Researcher: The target is an HTH hxlR-type domain-containing protein: MDDCLPSYTPLEDTGFGYTLSLINGKYKMIIMYWLYGKTVMRFNEMQRCIGNISFRTLSNTLKELERDGLIIRKEYPQIPPKVEYRLSERGQSLIPLLDMMCEWGEQNKPS

The starting minibinder is: SLDLYIAMLYIAAKKGNEKMIRKVVKMLKNMTFEEIKAELYQRGIGKDDPEEGEIVFSRIKSVIEKIKAE

In silico complex, binder last:
């Protein structure tokens, strides 16, 4: 509650600002939804499922999600190496919030 | 965006959440079942795991048919 008080706490330093920073951007929510649905995915599978994302953009977005603790990247020591991605527990806990944002938006957006 | 709605539709159909399937299908109201299926197939749904695809497509088709009957 105190982190929602007026102006002496910049928005980016509030709990609301922190949450927005985690999901801001076109592809973060899409990636999280696919990982939620498929549980575990490899890079090329994600690129195919999302469709309109470049290698560079997907790679950078995954690094951001991993840095923020929303996904787990696991590399298996084999030849050739296998790399898998999944939602962390923290990442999974955000899915209900994303669902509510989408539902509210659909109910309130201009038709 | 279409990309987001297709992901949401897949999840709802995989989990059997008919209420959410209905919501997303209505958001995609200008798309036929065959167009939706093509978008999913293009993304690997039904291609990589045909049994999953059959379940997902069947649930989506069922909801679309219910909406048409209303």
């Amino acid at each position: 509650m105190d982190d929602c008080l007026p102006s002496y706490t910049p928005l980016e330093d509030t709990g609301f600002g922190y949450t927005l920073s985690l999901i801001n951007g076109k592809y973060k929510m899409i990636i999280m939804y696919w990982l939620y649905g498929k549980t575990v995915m490899r890079f090329n599978e994600m690129q195919r499922c999302i469709g309109n994302i470049s290698f560079r953009t997907l790679s950078n977005t995954l690094k951001e999600l991993e840095r923020d603790g929303l996904i787990i990247r696991k590399e298996y020591p084999q030849i050739p190496p296998k790399v898998e991605y999944r939602l962390s527990e923290r990442g999974q806990s955000l899915i209900p919030l994303l669902d509510m944002m989408c539902e509210w938006g659909e109910q309130n957006k201009p038709s | 965006s279409l990309d987001l709605y297709i992901a949401m539709l897949y999840i709802a159909a995989k989990k059997g959440n008919e209420k959410m399937i209905r919501k997303v299908v209505k958001m995609l109201k200008n798309m036929t079942f065959e167009e939706i299926k093509a978008e999913l197939y293009q993304r690997g749904i039904g291609k990589d795991d045909p049994e999953e695809g059959e379940i997902v497509f069947s649930r989506i088709k069922s909801v679309i048919e219910k909406i048409k009957a209303e």

Modeller: All structures and binding changes here are computed predictions, unconfirmed by measurement.

Researcher: The first round makes Ala38→Lys/Arg43→Gln in the binder's helix 3. What happens?

Modeller: The starting design has no reliable placement on the target, so neither old residue has assignable contacts. Predicted binding is reduced. The variant cannot be placed either, leaving no structural explanation.

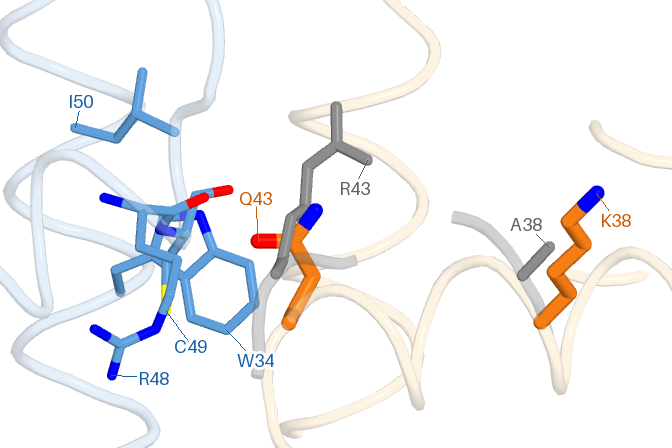
Binder Ala38→Lys/Arg43→Gln, with old side chains in gray, new ones in orange, and target Trp34, Arg48, Cys49 and Ile50 in blue. Dashes in these pictures mark polar contacts in a single prediction; the text goes by what most predictions agree on, which may be fewer bonds.

Researcher: And Arg43→Gln alone, on the starting design?

Modeller: It too is a poorer predicted binder, again without a dependable pose. Losing arginine appears to matter by itself.

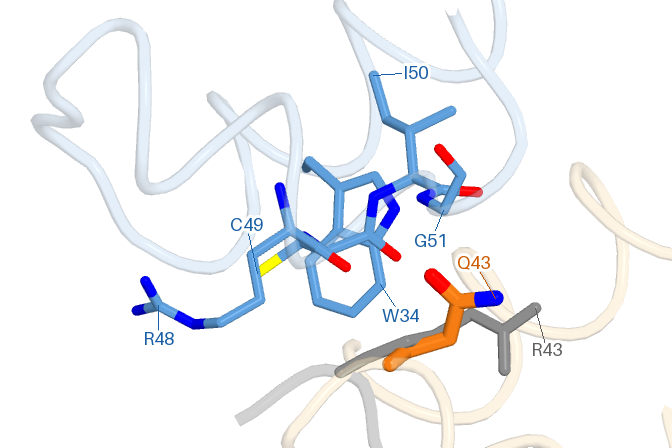
Binder Arg43→Gln with target Trp34, Arg48, Cys49 and Ile50.

Researcher: What about Met20→Lys in helix 2?

Modeller: The methionine's contacts are likewise unknown. This variant is predicted to bind better and becomes the parent sequence. It has a credible pose, with Lys20 forming a salt bridge to target Asp99, a charge pair that probably helps position the helix.

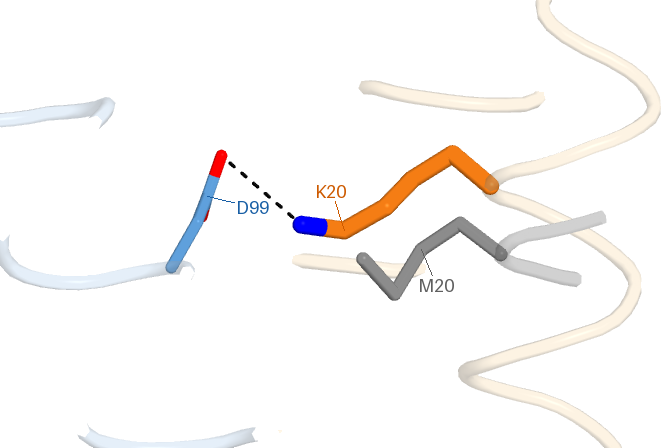
Binder Met20→Lys with target Asp99.

Researcher: Next is Lys20→Asn/Lys23→Met, both in helix 2.

Modeller: These lysines pair with target Asp99 and Glu103, respectively. The modelled interaction gets weaker, and the pose becomes uncertain. Neutral side chains cannot form those salt bridges, which may explain it, though the two effects cannot be separated.

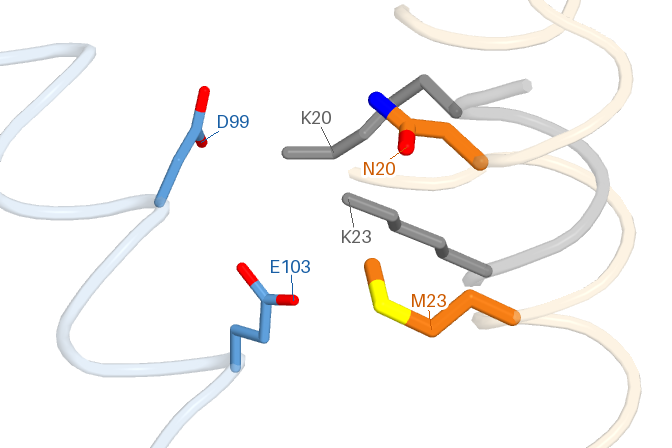
Binder Lys20→Asn/Lys23→Met with target Asp99 and Glu103.

Researcher: How does Ile11→Lys/Gly44→Lys fare?

Modeller: Ile11, in helix 1, rests against target Tyr33, Tyr36 and Gly37, while the binder's loop residue Gly44 grazes target Arg48. Predicted binding is greatly reduced, and no clear pose remains. One lysine might bury a charge and the other be repelled by Arg48, but neither is tested alone.

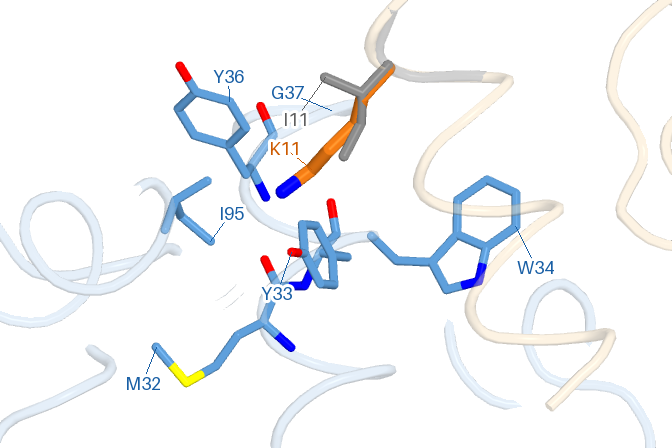
Binder Ile11→Lys, laid onto the earlier design's pose, with target Tyr33, Tyr36 and Gly37.

Researcher: And Ile11→Ala/Lys15→Arg, both in helix 1?

Modeller: Ile11 has those same contacts, and Lys15 lies against target Tyr36. This is a far better predicted binder, so both substitutions join Lys20 in the parent sequence. Ala11 only brushes the patch that isoleucine covered, while Arg15 stays against Tyr36 and hydrogen-bonds to its backbone. Elsewhere, binder Lys20 settles against target Asp99 and binder Glu52 gains a salt bridge to target Lys38, although binder Lys14 loses a hydrogen bond to the target's Gly37 backbone. The smaller alanine may let the helix seat better and arginine may secure it, but the credit belongs to the pair.

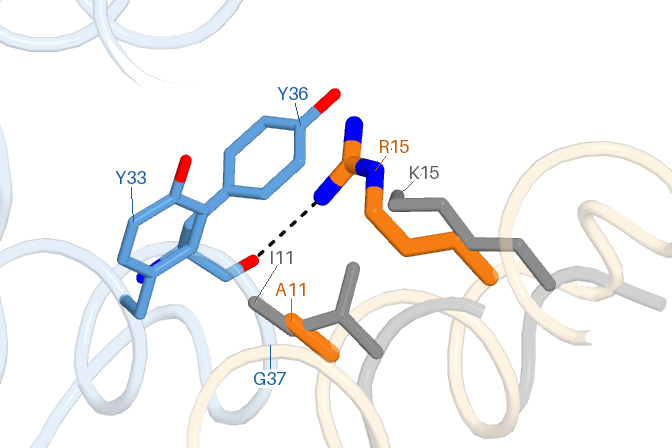
Binder Ile11→Ala/Lys15→Arg with target Tyr33, Tyr36 and Gly37.

Researcher: What does Arg43→Lys do?

Modeller: In this parent sequence, Arg43 lies against target Trp34 and Cys49 and hydrogen-bonds to the Cys49 backbone. The variant is inferior by the score. Lysine keeps those contacts and adds a backbone hydrogen bond with target Arg48, so the contacts do not explain the loss. Arginine's flat guanidinium group may simply fit better beside tryptophan.

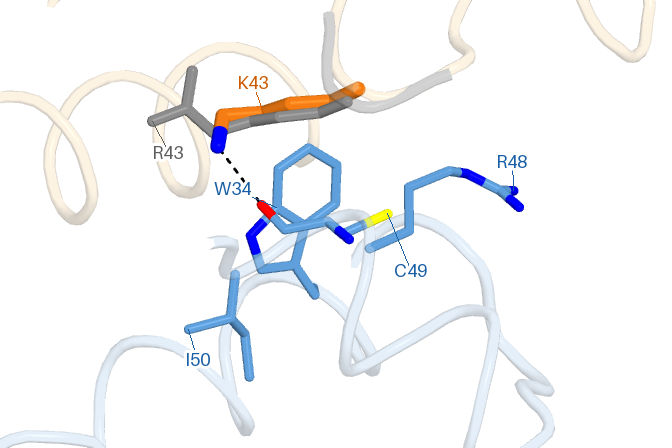
Binder Arg43→Lys with target Trp34, Arg48, Cys49 and Ile50.

Researcher: What about Arg43→Glu?

Modeller: Replacing the same arginine with an acid makes the modelled interaction much weaker. Glutamate still meets target Trp34 and Cys49 but lacks the hydrogen bond. Binder Ile45 also leaves Trp34, and binder Glu52 loses its bridge to target Lys38. A carboxylate cannot donate to a backbone carbonyl, and the disturbance seems to spread.

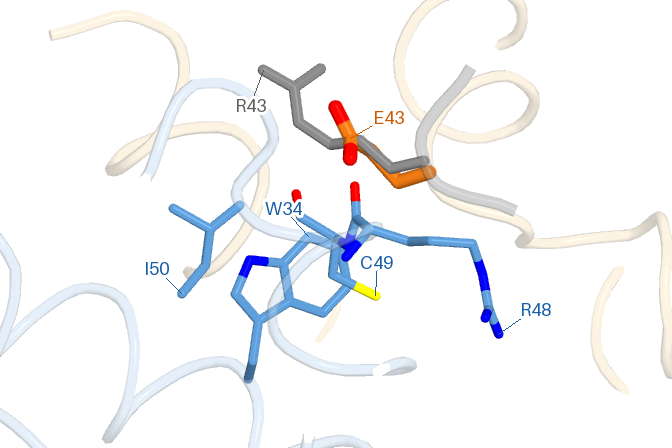
Binder Arg43→Glu with target Trp34, Arg48, Cys49 and Ile50.

Researcher: And the combination Leu4→Lys/Arg43→Glu?

Modeller: Leu4, in helix 1, nestles among target Met29, Ile30 and Tyr33, while Arg43 holds its place by target Trp34 and Cys49. The pair is predicted to bind far worse and cannot be reliably placed. Glutamate alone already costs a great deal, and a charge in leucine's hydrophobic site may add to that.

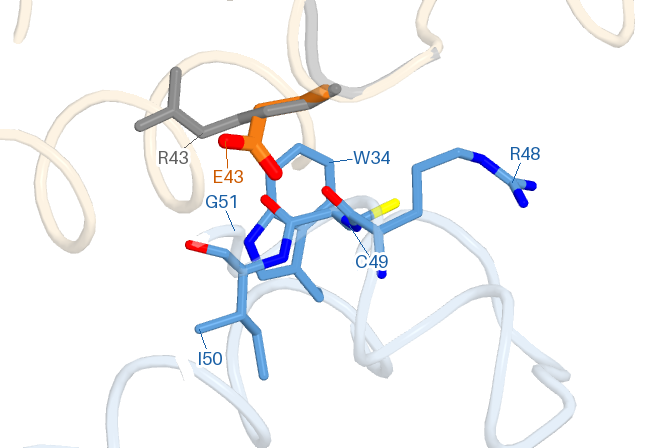
Binder Arg43→Glu, laid onto the earlier design's pose, with target Trp34, Arg48, Cys49 and Ile50.

Researcher: The next round is Tyr10→Thr/Arg43→Phe.

Modeller: Tyr10, in helix 1, covers target Trp34, Gly37 and Lys38, so both old residues touch that tryptophan. Predicted binding is sharply reduced, with no trustworthy pose. Threonine probably covers less surface, and phenylalanine's ring cannot supply arginine's hydrogen bond. Either could be responsible.

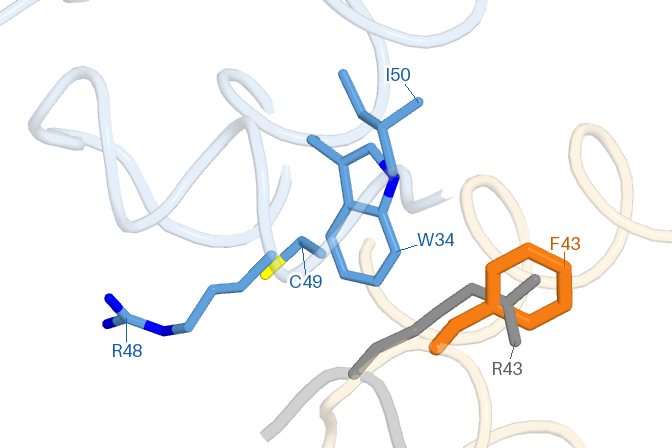
Binder Arg43→Phe with target Trp34, Arg48, Cys49 and Ile50.

Researcher: What comes of Lys23→His/Leu40→Asn?

Modeller: Lys23 lies along target Glu103 and forms a salt bridge with it, while Leu40, in helix 3, skims target Trp34. The result is a poorer predicted binder. His23 touches Glu103 without the bridge, and Asn40 still skims Trp34. Binder Ile6 gains contact with Trp34, but binder Tyr5 loses its packing against target Cys102 and Glu106, as does binder Met27 against Glu103. That loosening may be the cause, and either substitution could produce it.

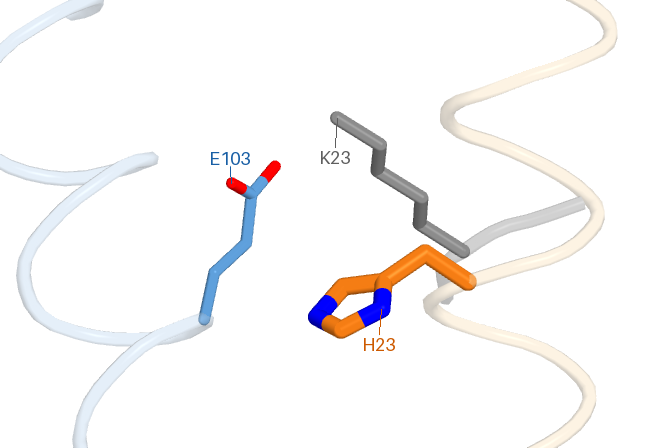
Binder Lys23→His with target Glu103.

Researcher: How does Arg43→Gln do on the current parent sequence?

Modeller: Here arginine starts with its defined contacts to target Trp34 and Cys49, and the variant is far inferior by the score. Glutamine touches both but misses the Cys49 backbone hydrogen bond, perhaps because it is too short.

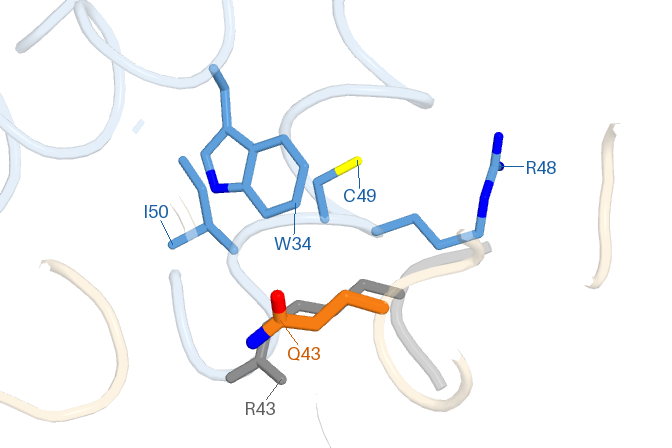
Binder Arg43→Gln with target Trp34, Arg48, Cys49 and Ile50.

Researcher: And Asp3→Met/Arg43→Met?

Modeller: Asp3, in helix 1, only just reaches target Ile30 and Ile50, and Arg43 sits as before. The modelled interaction gets much weaker. Met3 makes fuller contact with both isoleucines, while Met43 meets target Trp34 and Cys49 without the hydrogen bond. The added hydrophobic contact apparently cannot make up for losing arginine, though Met3's own effect is unknown.

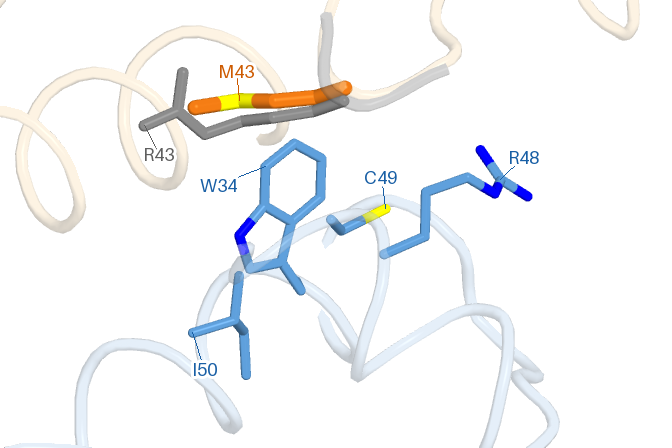
Binder Arg43→Met with target Trp34, Arg48, Cys49 and Ile50.

Researcher: What happens with Leu4→Tyr?

Modeller: Leucine occupies the patch formed by target Met29, Ile30 and Tyr33. The variant is predicted to bind worse. Tyrosine keeps Ile30 and hydrogen-bonds to the backbone of target Lys26, but gives up Met29 and Tyr33. Its long, rigid ring probably fits this patch less well than branched leucine.

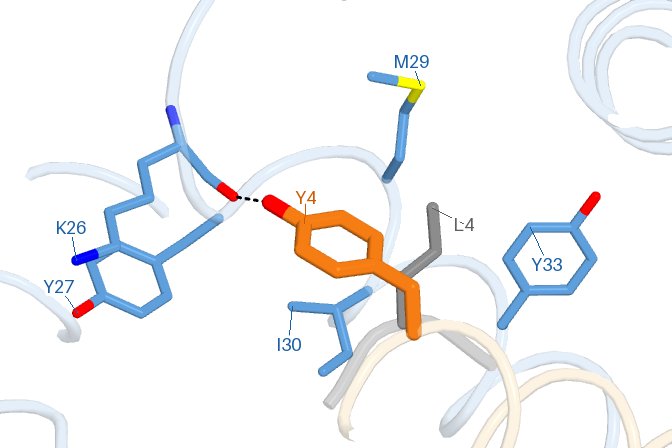
Binder Leu4→Tyr with target Lys26, Met29, Ile30 and Tyr33.

Researcher: How about Arg15→Leu/Lys23→Leu?

Modeller: Arg15 contacts target Tyr36 and bonds to its backbone, and Lys23 pairs with target Glu103. Predicted binding is essentially unchanged, so the parent sequence stays. Leu15 still rests on Tyr36, and Leu23 on target Glu103 and Glu106, while binder Tyr5 loses its packing with Glu106 and binder Met27 with Glu103. Either the two polar bonds contribute little, or leucine packing offsets their loss.

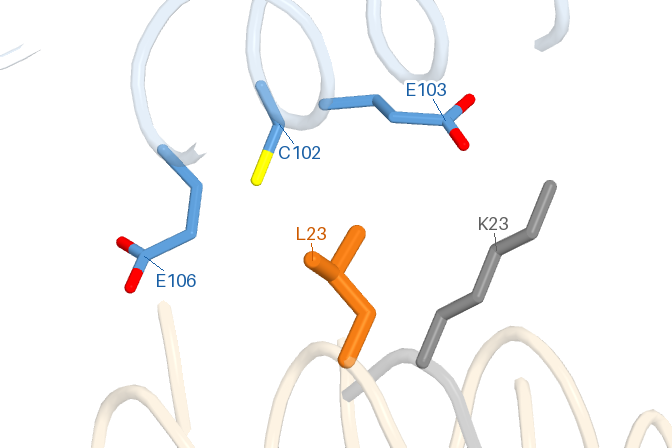
Binder Lys23→Leu with target Cys102, Glu103 and Glu106.

Researcher: And Lys23→Asn/Asp48→Thr?

Modeller: Lys23 bridges to target Glu103, and the binder's loop residue Asp48 to the target's Arg48. The variant is about level by the score and is not carried forward. Asn23 hydrogen-bonds to Glu103, Thr48 makes no lasting target contact, and binder Lys14 gains contact with target Gly37. Both salt bridges seem replaceable, perhaps because water competes for such charges.

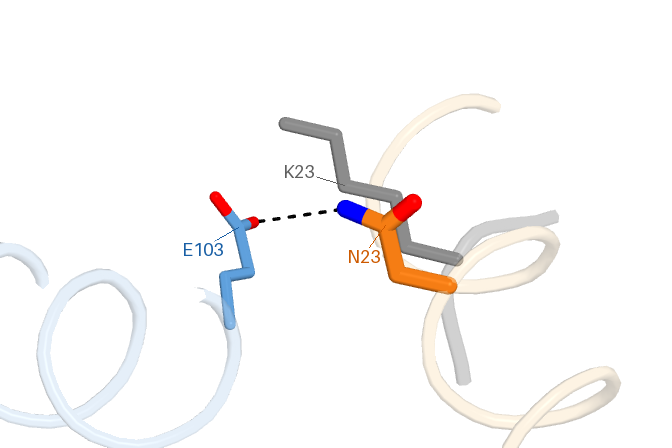
Binder Lys23→Asn with target Glu103.

Researcher: Which design is best overall?

Modeller: The one carrying Ile11→Ala/Lys15→Arg/Met20→Lys, which has a confidently modelled interface and is predicted to bind far better than the start: SLDLYIAMLYAAAKRGNEKKIRKVVKMLKNMTFEEIKAELYQRGIGKDDPEEGEIVFSRIKSVIEKIKAE

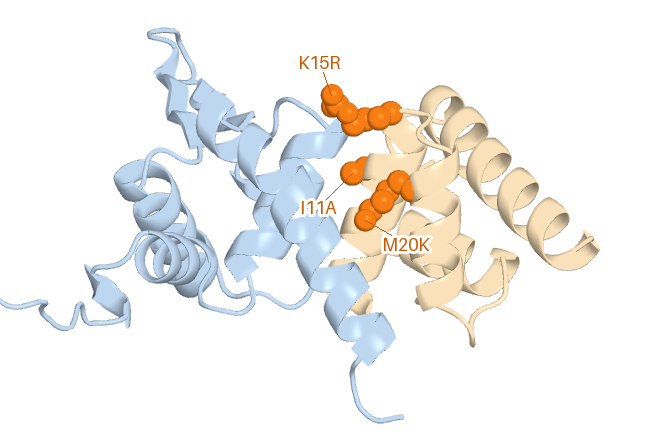
The final complex, with the target pale blue, the binder pale orange and the side chains changed from the start as orange spheres.

Researcher: What does this target want from a binder?

Modeller: The predictions favor close packing around target Tyr33 and Trp34. Binder Leu4 and Met8 meet the tyrosine, while binder Ala7, Tyr10, Arg43 and Ile45 surround the tryptophan. Arginine at 43, bonded to the target's Cys49 backbone, is the clearest preference, since every variant replacing it is a poorer predicted binder, even with lysine. Leucine suits position 4, and a small residue at 11 is favored together with one at 15 that rests on target Tyr36.

On the target's acidic stretch, the predictions favor lysine at binder position 20, which pairs with Asp99 and, in the final design, Glu103. Binder Tyr5 and Met27 cover target Cys102 and Glu106, and binder Glu52 pairs with target Lys38. Binder positions 15, 23 and 48 look more tolerant, at least in the pairs tried.

The predictions argue against replacing Arg43 or putting tyrosine at 4. Less certainly, because those substitutions come in pairs, they also disfavor lysine at 4, 11 or 44, shrinking Tyr10, and removing the charges at 20 and 23 together.